A proline just ahead of an exposed β-strand marked the middle of the binding site on the target, a bacterial ACT domain-containing protein. Valines and alanines from that strand and a neighbouring helix formed a nonpolar surface around it, with charged residues at the rim. All structures and outcomes described here were computed, and none rested on a binding measurement.

Target sequence: MNAGPQDLEVRLPNRPGALADLGQALGSAGVSLEGGGVFTDDECAVAHYLVDDGGAAVDAVVAAGLGPAVVRDVVITRLDQETPGQLGALARLLGDAGVTVLVQYSDHAGKLVLLVSDEDTAVCRNVVDRWERG

Starting minibinder, 64 residues: SFRLVVVLNDDELLTEEEIIKEAFEIIKEYDLESYFENTSYEMSYKRFKDNNGKPYVAVYFRFN

Folding the sequences together gives this model.
Amino acid sequence: MNAGPQDLEVRLPNRPGALADLGQALGSAGVSLEGGGVFTDDECAVAHYLVDDGGAAVDAVVAAGLGPAVVRDVVITRLDQETPGQLGALARLLGDAGVTVLVQYSDHAGKLVLLVSDEDTAVCRNVVDRWERG
Amino acid sequence: SFRLVVVLNDDELLTEEEIIKEAFEIIKEYDLESYFENTSYEMSYKRFKDNNGKPYVAVYFRFN
């Protein structure tokens, strides 16, 4: 079921060429990356990329022998770009509602992408909906 | 719901018991155990070969 864009998380070895292998797998399968990035600590790299079709993205990763991989729904909103501090203001509202943001990035259209736990998703969407109205 | 996939080498043609064991060893190695806390899931697996004929097993977890 394609419920809109999803986050693809892929665990990569922290060595030269790992990102290129992922990029080639996704590119060869025609999977477009609409935002995200790669973050490293000492032992591994974790890639998070926004994709339109999480199933196709997972299939591409599997076919290349990569992974582990996880696909999750996201919450997306737009910030008022004319007002500094908007991310902080939204993050405060989310925190006051008991929502922990696990991953945050922007998509290629400048929208804010939020990854939260399954338990927090409904509350997160409610906070975001109110934010957008007011 | 969401899904997690792990890919295993299948050079020795793993049994189902070995597939399950190795999948959870990789889950532990990459610190992914938290996805399994207090969550029901369905597991499946599929054998495949890459373009060079090297055998793999893809193990899928679908969480509710």

In the starting model, the binder's first strand paired with the target's strand through backbone hydrogen bonds from Arg3 to target Val71 and from Val5 to target Ala69. The binder's helices covered target Pro68 and Arg11, while its second and third strands faced target Val62. Each trial was compared with the parent sequence, the best design up to that point. Below, residues belong to the binder unless identified as the target's.

Trial 1 put arginine in place of Phe48, a second-strand residue that lay against target Val62. Predicted binding was weaker, and the parent sequence was kept. The variant could not be placed reliably on the target, so its contacts were unknown. A long, charged side chain was probably a poor neighbour for the nonpolar valine.

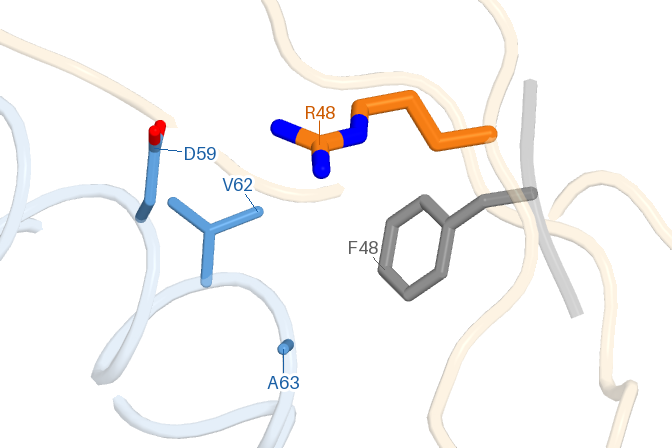
Arginine (orange) in place of Phe48 (gray), with target Asp59, Val62 and Ala63 in blue. Each close-up shows one of several predicted models, with close polar atoms joined by dashes; the description keeps to bonds found in a majority of the models.

Trial 2 introduced tyrosine in place of Leu4, which rested on target Val70 from the first strand. The variant underperformed by a wide margin in silico and was dropped. No dependable binding arrangement emerged. Position 4 sat between the two residues that paired with the target's backbone, where a large ring with a polar tip may have held the strands apart.

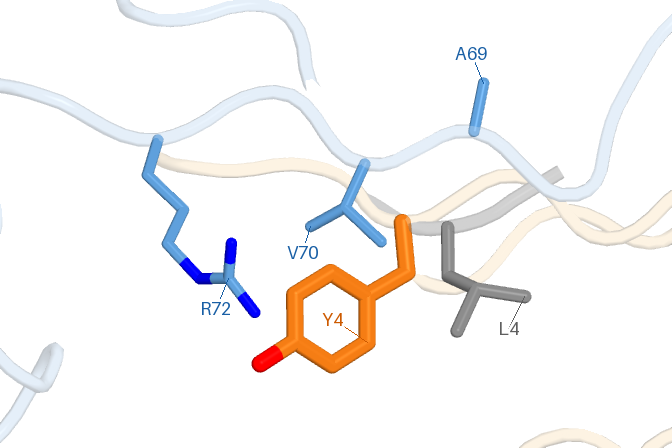
Tyrosine in place of Leu4, near target Ala69, Val70 and Arg72.

Trial 3 combined alanine in place of Leu32 with histidine in place of Tyr60. The leucine, in the second helix, touched target Arg11 and Pro68, and the tyrosine, in the third strand, touched target Val62. By the model, this variant was much less likely to bind, and neither mutation was kept. Its placement was uncertain. Nonpolar packing may have suffered at both sites, but the two effects could not be separated.

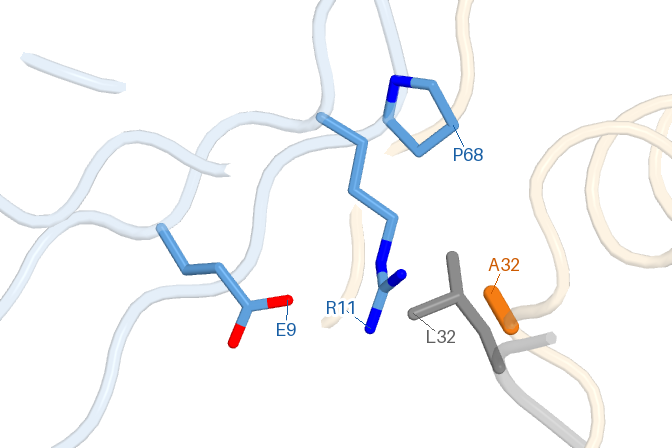
Alanine in place of Leu32, with target Glu9, Arg11 and Pro68.

In trial 4, lysine stood in place of Ile26, a first-helix residue in contact with target Pro68. The predicted effect was positive, and the variant became the parent sequence. Lys26 still lay against the proline. Its methylene groups could plausibly supply that packing while its charged tip reached water, although the unchanged contact did not itself explain the gain.

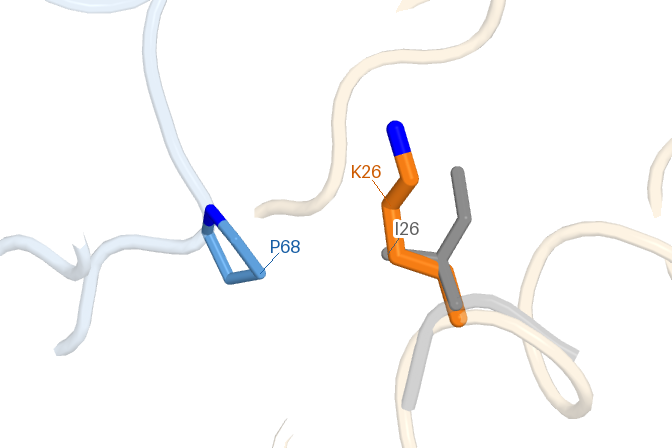
Lysine in place of Ile26, beside target Pro68.

Trial 5 tested valine in place of Lys26, at the same contact with target Pro68. Predicted binding was about the same, so lysine stayed. The shorter valine only grazed the proline, and Val6 lost its contact with it too. Close packing from position 26 therefore appeared to be dispensable.

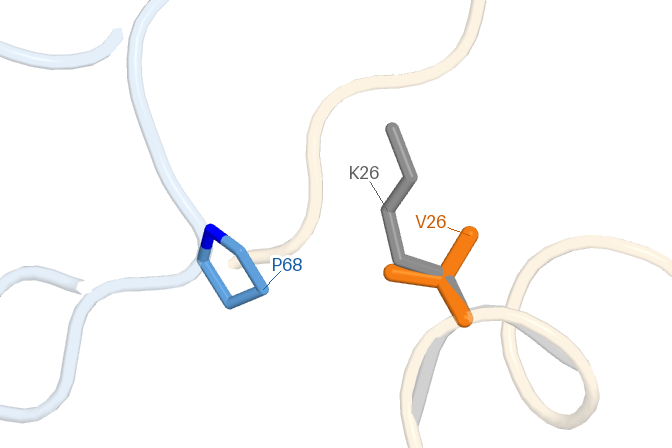
Valine in place of Lys26, beside target Pro68.

Trial 6 put phenylalanine in place of Val6, which met target Pro68 from the first strand. The predicted effect was strongly negative, and valine was retained. The model gave no trustworthy complex. As at position 4, an aromatic ring may have been too bulky for the space beside the paired strands.

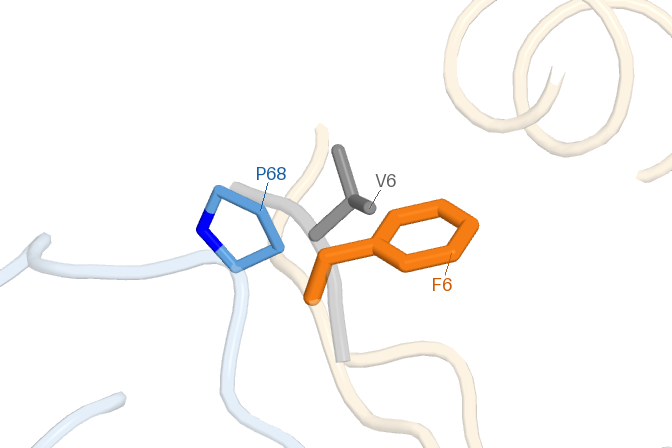
Phenylalanine in place of Val6, next to target Pro68.

Trial 7 examined valine in place of Tyr60, whose side chain leaned on target Val62. This variant underperformed the parent sequence in silico and was set aside. Val60 made no lasting contact with the target. Although Val7 gained a contact with target Val62, Val5 lost its packing against target Ala69, and Tyr56 lost hydrogen bonds to the backbone of target Val62 and Ala63. The shorter side chain may have let the sheet shift against the target's helix.

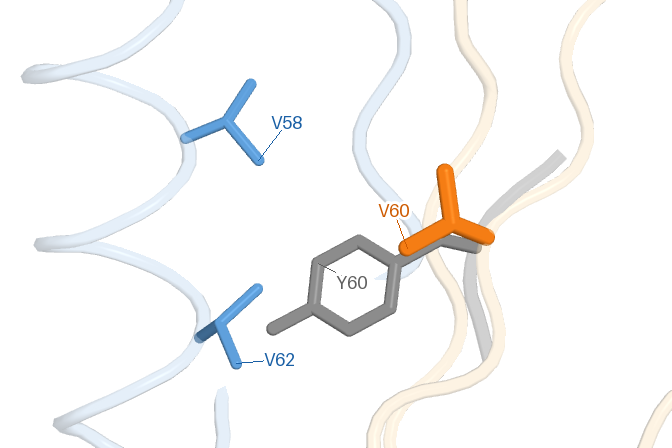
Valine in place of Tyr60, with target Val58 and Val62.

Trial 8 placed glutamine at that contact with target Val62, again in place of Tyr60. Predicted binding was much weaker, and tyrosine remained. No reliable complex was obtained. A flexible, polar amide presumably covered the target's valine poorly, which would fit its faring worse than the small but nonpolar valine had.

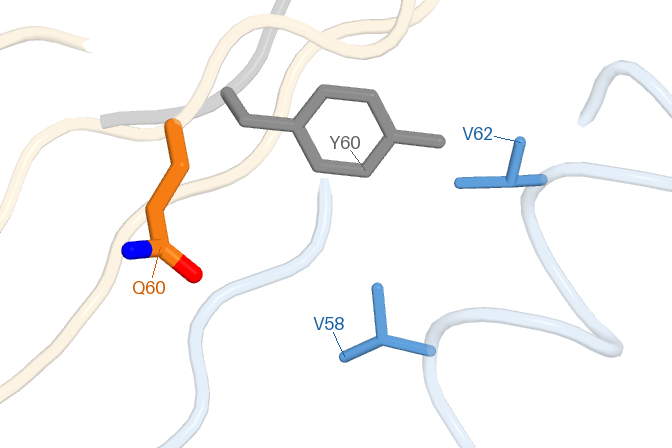
Glutamine in place of Tyr60, with target Val58 and Val62.

Trial 9 paired glutamate in place of Phe2 with methionine in place of Phe48. Phe2, at the start of the first strand, lay against target Val70 and Arg72, while Phe48 touched target Val62. The pair was far less likely to bind, by the model, and was discarded. The binder's position was unresolved. Glutamate may have been repelled by nearby target Asp118, though the methionine could also have contributed.

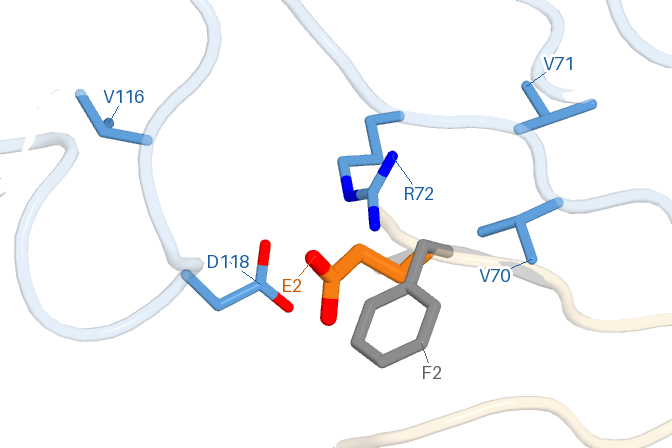
Glutamate in place of Phe2, near target Val70, Arg72 and Asp118.

Trial 10 introduced threonine in place of Phe48 and isoleucine in place of Tyr56. Both old residues touched target Val62, and Tyr56, in the third strand, also contacted target Gly65 and hydrogen-bonded to the backbone of target Val62 and Ala63. The variant greatly outperformed the parent sequence in silico and replaced it.

Ile56 kept the contact with target Val62, which Val7 gained and Tyr60 lost, while Thr48 had no persistent partner on the target. Asn51, in a loop, formed two new hydrogen bonds to the backbone of target Ala63, one from its own backbone. Removing two large rings may have let this loop settle against the end of the target's helix, but neither mutation could be credited alone.

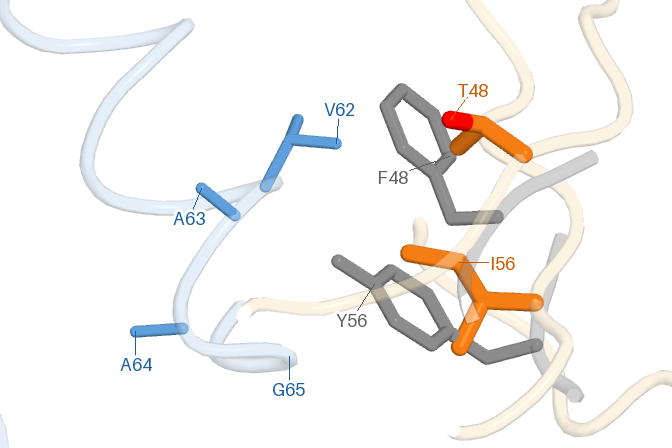
Isoleucine in place of Tyr56 and threonine in place of Phe48, with target Val62, Ala63, Ala64 and Gly65.

Trial 11 tested lysine in place of Phe2, which then touched target Val70, Arg72 and Asp118. Predicted binding was stronger, and the mutation was carried forward. Lys2 formed a salt bridge with target Asp118 and still packed against target Arg72, despite their like charges. The backbone of Ser1 also gained a hydrogen bond to target Gln6. The salt bridge probably outweighed the repulsion, a reading consistent with the result for the glutamate-containing pair.

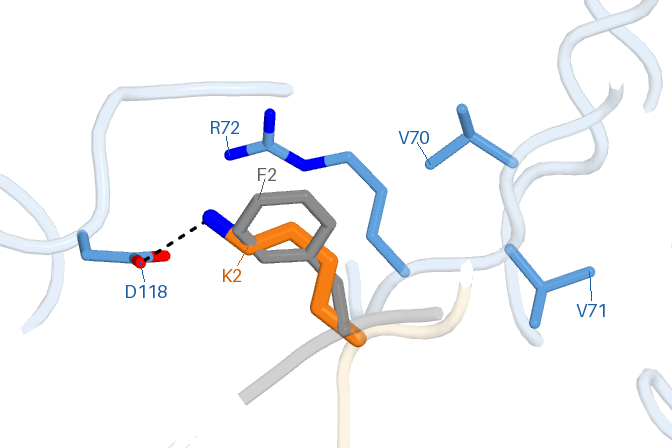
Lysine in place of Phe2, with target Val70, Arg72 and Asp118.

In trial 12, glutamate stood in place of Ile56, which rested on target Val62. The predicted effect was neutral, and isoleucine was kept. Glu56 touched the same valine, probably through its methylene groups, with the carboxylate left in solvent. This contact did not seem to require a wholly nonpolar residue.

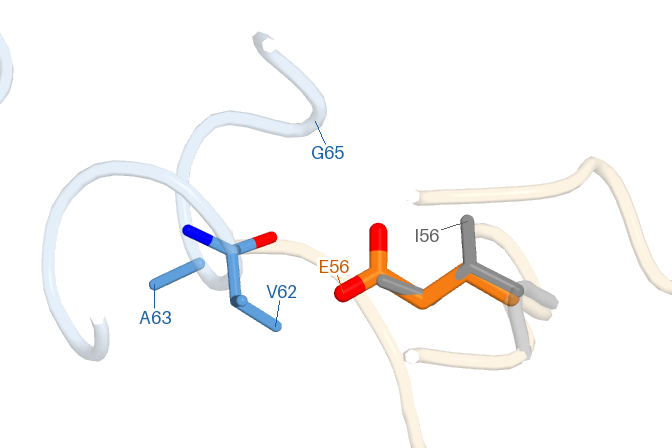
Glutamate in place of Ile56, near target Val62, Ala63 and Gly65.

Trial 13 put phenylalanine in place of Tyr60, which by then only brushed target Val58 and Val62. The variant performed on a par with the parent sequence in silico and was not adopted. Phe60 packed against target Val58. The tyrosine hydroxyl apparently added little in this setting.

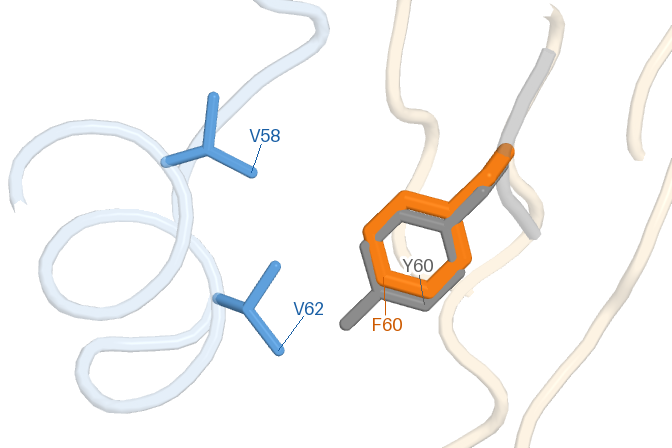
Phenylalanine in place of Tyr60, with target Val58 and Val62.

Trial 14 combined tyrosine in place of Lys2 with phenylalanine in place of Leu4. The lysine lay along target Arg72 and bridged to target Asp118, and the leucine touched target Val70. The model rated this variant less likely to bind, so the parent sequence stood. Tyr2 contacted target Val70, Arg72 and Asp118, Phe4 contacted target Pro68 and Val70, and the backbone of Ser1 exchanged its bond to target Gln6 for one to target Asp118. The added packing may not have repaid the lost salt bridge, or the ring at position 4 may have crowded the strands.

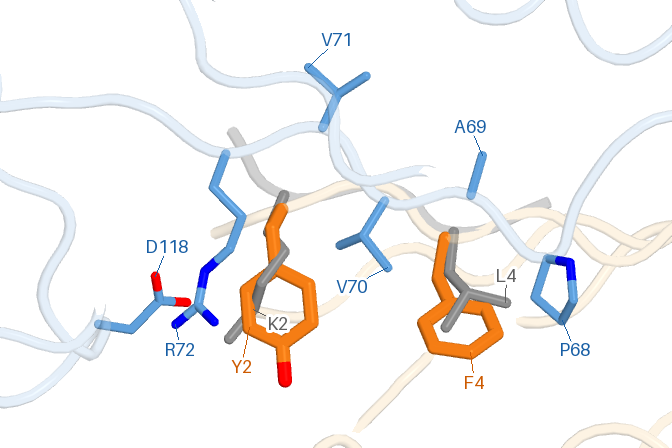
Tyrosine in place of Lys2 and phenylalanine in place of Leu4, with target Pro68, Val70, Arg72 and Asp118.

Trial 15 introduced tyrosine in place of Asp50, a second-strand residue in marginal contact with target Val62, Ala63 and Gly65. The predicted effect was large and negative, and aspartate stayed. Tyr50 lay against target Ala64 and Gly65, but Asn51 lost a hydrogen bond to the backbone of target Ala63. The ring probably gained its contacts by disturbing the adjacent loop.

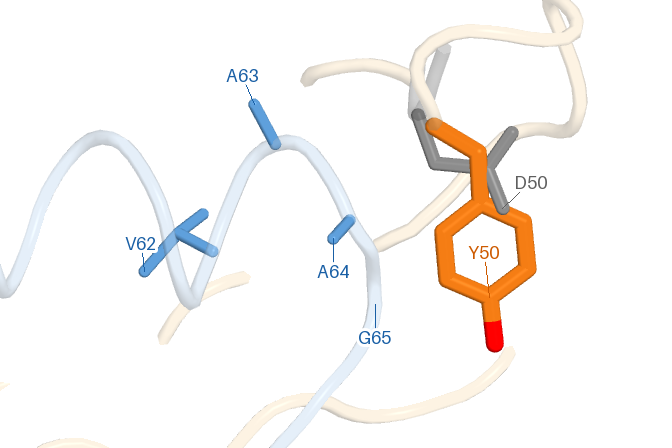
Tyrosine in place of Asp50, near target Val62, Ala63, Ala64 and Gly65.

Trial 16 paired tryptophan in place of Tyr35 with isoleucine in place of Asp50. Tyr35, in the second helix, hydrogen-bonded to target Glu9 and touched target Val70, while Asp50 skimmed the end of the target's helix. Predicted binding was far weaker, and both mutations were dropped. Trp35 touched target Val70 and Arg72 but lacked the hydrogen bond, and Ile50 met target Ala63, Ala64 and Gly65. Ser1, Lys2 and Leu4 drew away from target Gln6, Arg72 and Val70, respectively. This suggested a displaced first strand, for which either mutation could have been responsible.

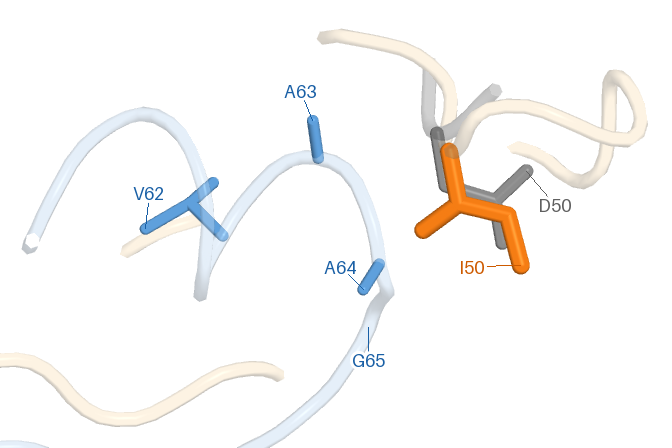
Isoleucine in place of Asp50, near target Val62, Ala63, Ala64 and Gly65.

Trial 17 examined phenylalanine in place of Tyr30, a first-helix residue that covered target Arg11 and Pro68 and hydrogen-bonded to that arginine through its backbone. By the model, the variant was about as likely to bind, and the parent sequence was retained. Phe30 preserved all these contacts, suggesting that none needed the hydroxyl. The charge of Lys2 no longer lay close to target Arg72, with no evident benefit.

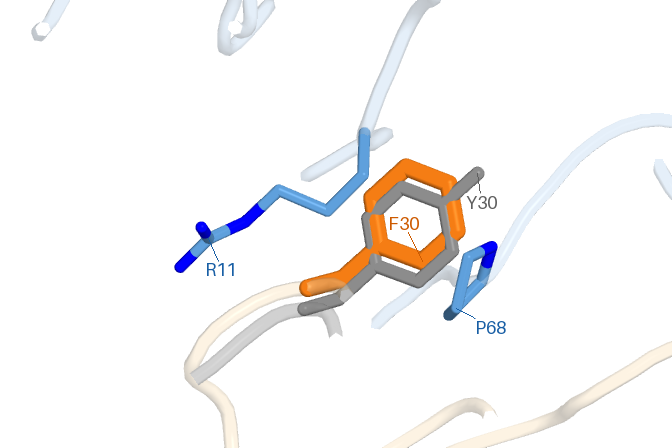
Phenylalanine in place of Tyr30, with target Arg11 and Pro68.

The best design overall came from trial 11, and its predicted binding was much stronger than that of the starting design. It carried lysine in place of both Phe2 and Ile26, threonine in place of Phe48 and isoleucine in place of Tyr56, and its interface was modelled with confidence.

Final sequence: SKRLVVVLNDDELLTEEEIIKEAFEKIKEYDLESYFENTSYEMSYKRTKDNNGKPIVAVYFRFN

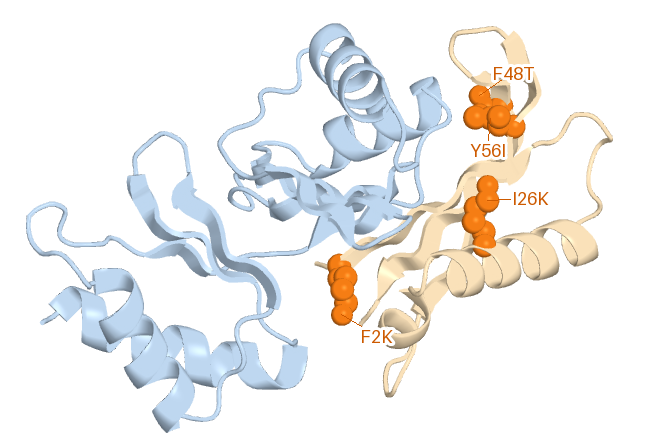
The whole final complex, with the target in pale blue, the binder in pale orange and the side chains that differ from the start as orange spheres.

Taken together, the predictions favored a binder anchored by strand pairing, with positions 3 and 5 bonded to the backbone of target Val71 and Ala69. Along that strand they favored aliphatic side chains of modest size at positions 4 to 7, and lysine at position 2, within reach of target Asp118. Around target Pro68, lysine was preferred to isoleucine at position 26, with valine about as good as lysine, and either tyrosine or phenylalanine served at position 30. Leu32 and Tyr35 appeared worth keeping, although each was changed only alongside another mutation.

At the target's helix, the predictions favored the smaller pair Thr48 and Ile56, with Asn51 bonded to the backbone of target Ala63 and with Val5, Val7 and Ala58 against target Val62. Position 56 also accepted glutamate, and position 60 did best with tyrosine or phenylalanine. The changes to avoid, by the model, were aromatic rings at positions 4 and 6, arginine at 48, valine or glutamine at 60, bulky replacements for Asp50 and, less certainly, a negative charge at position 2.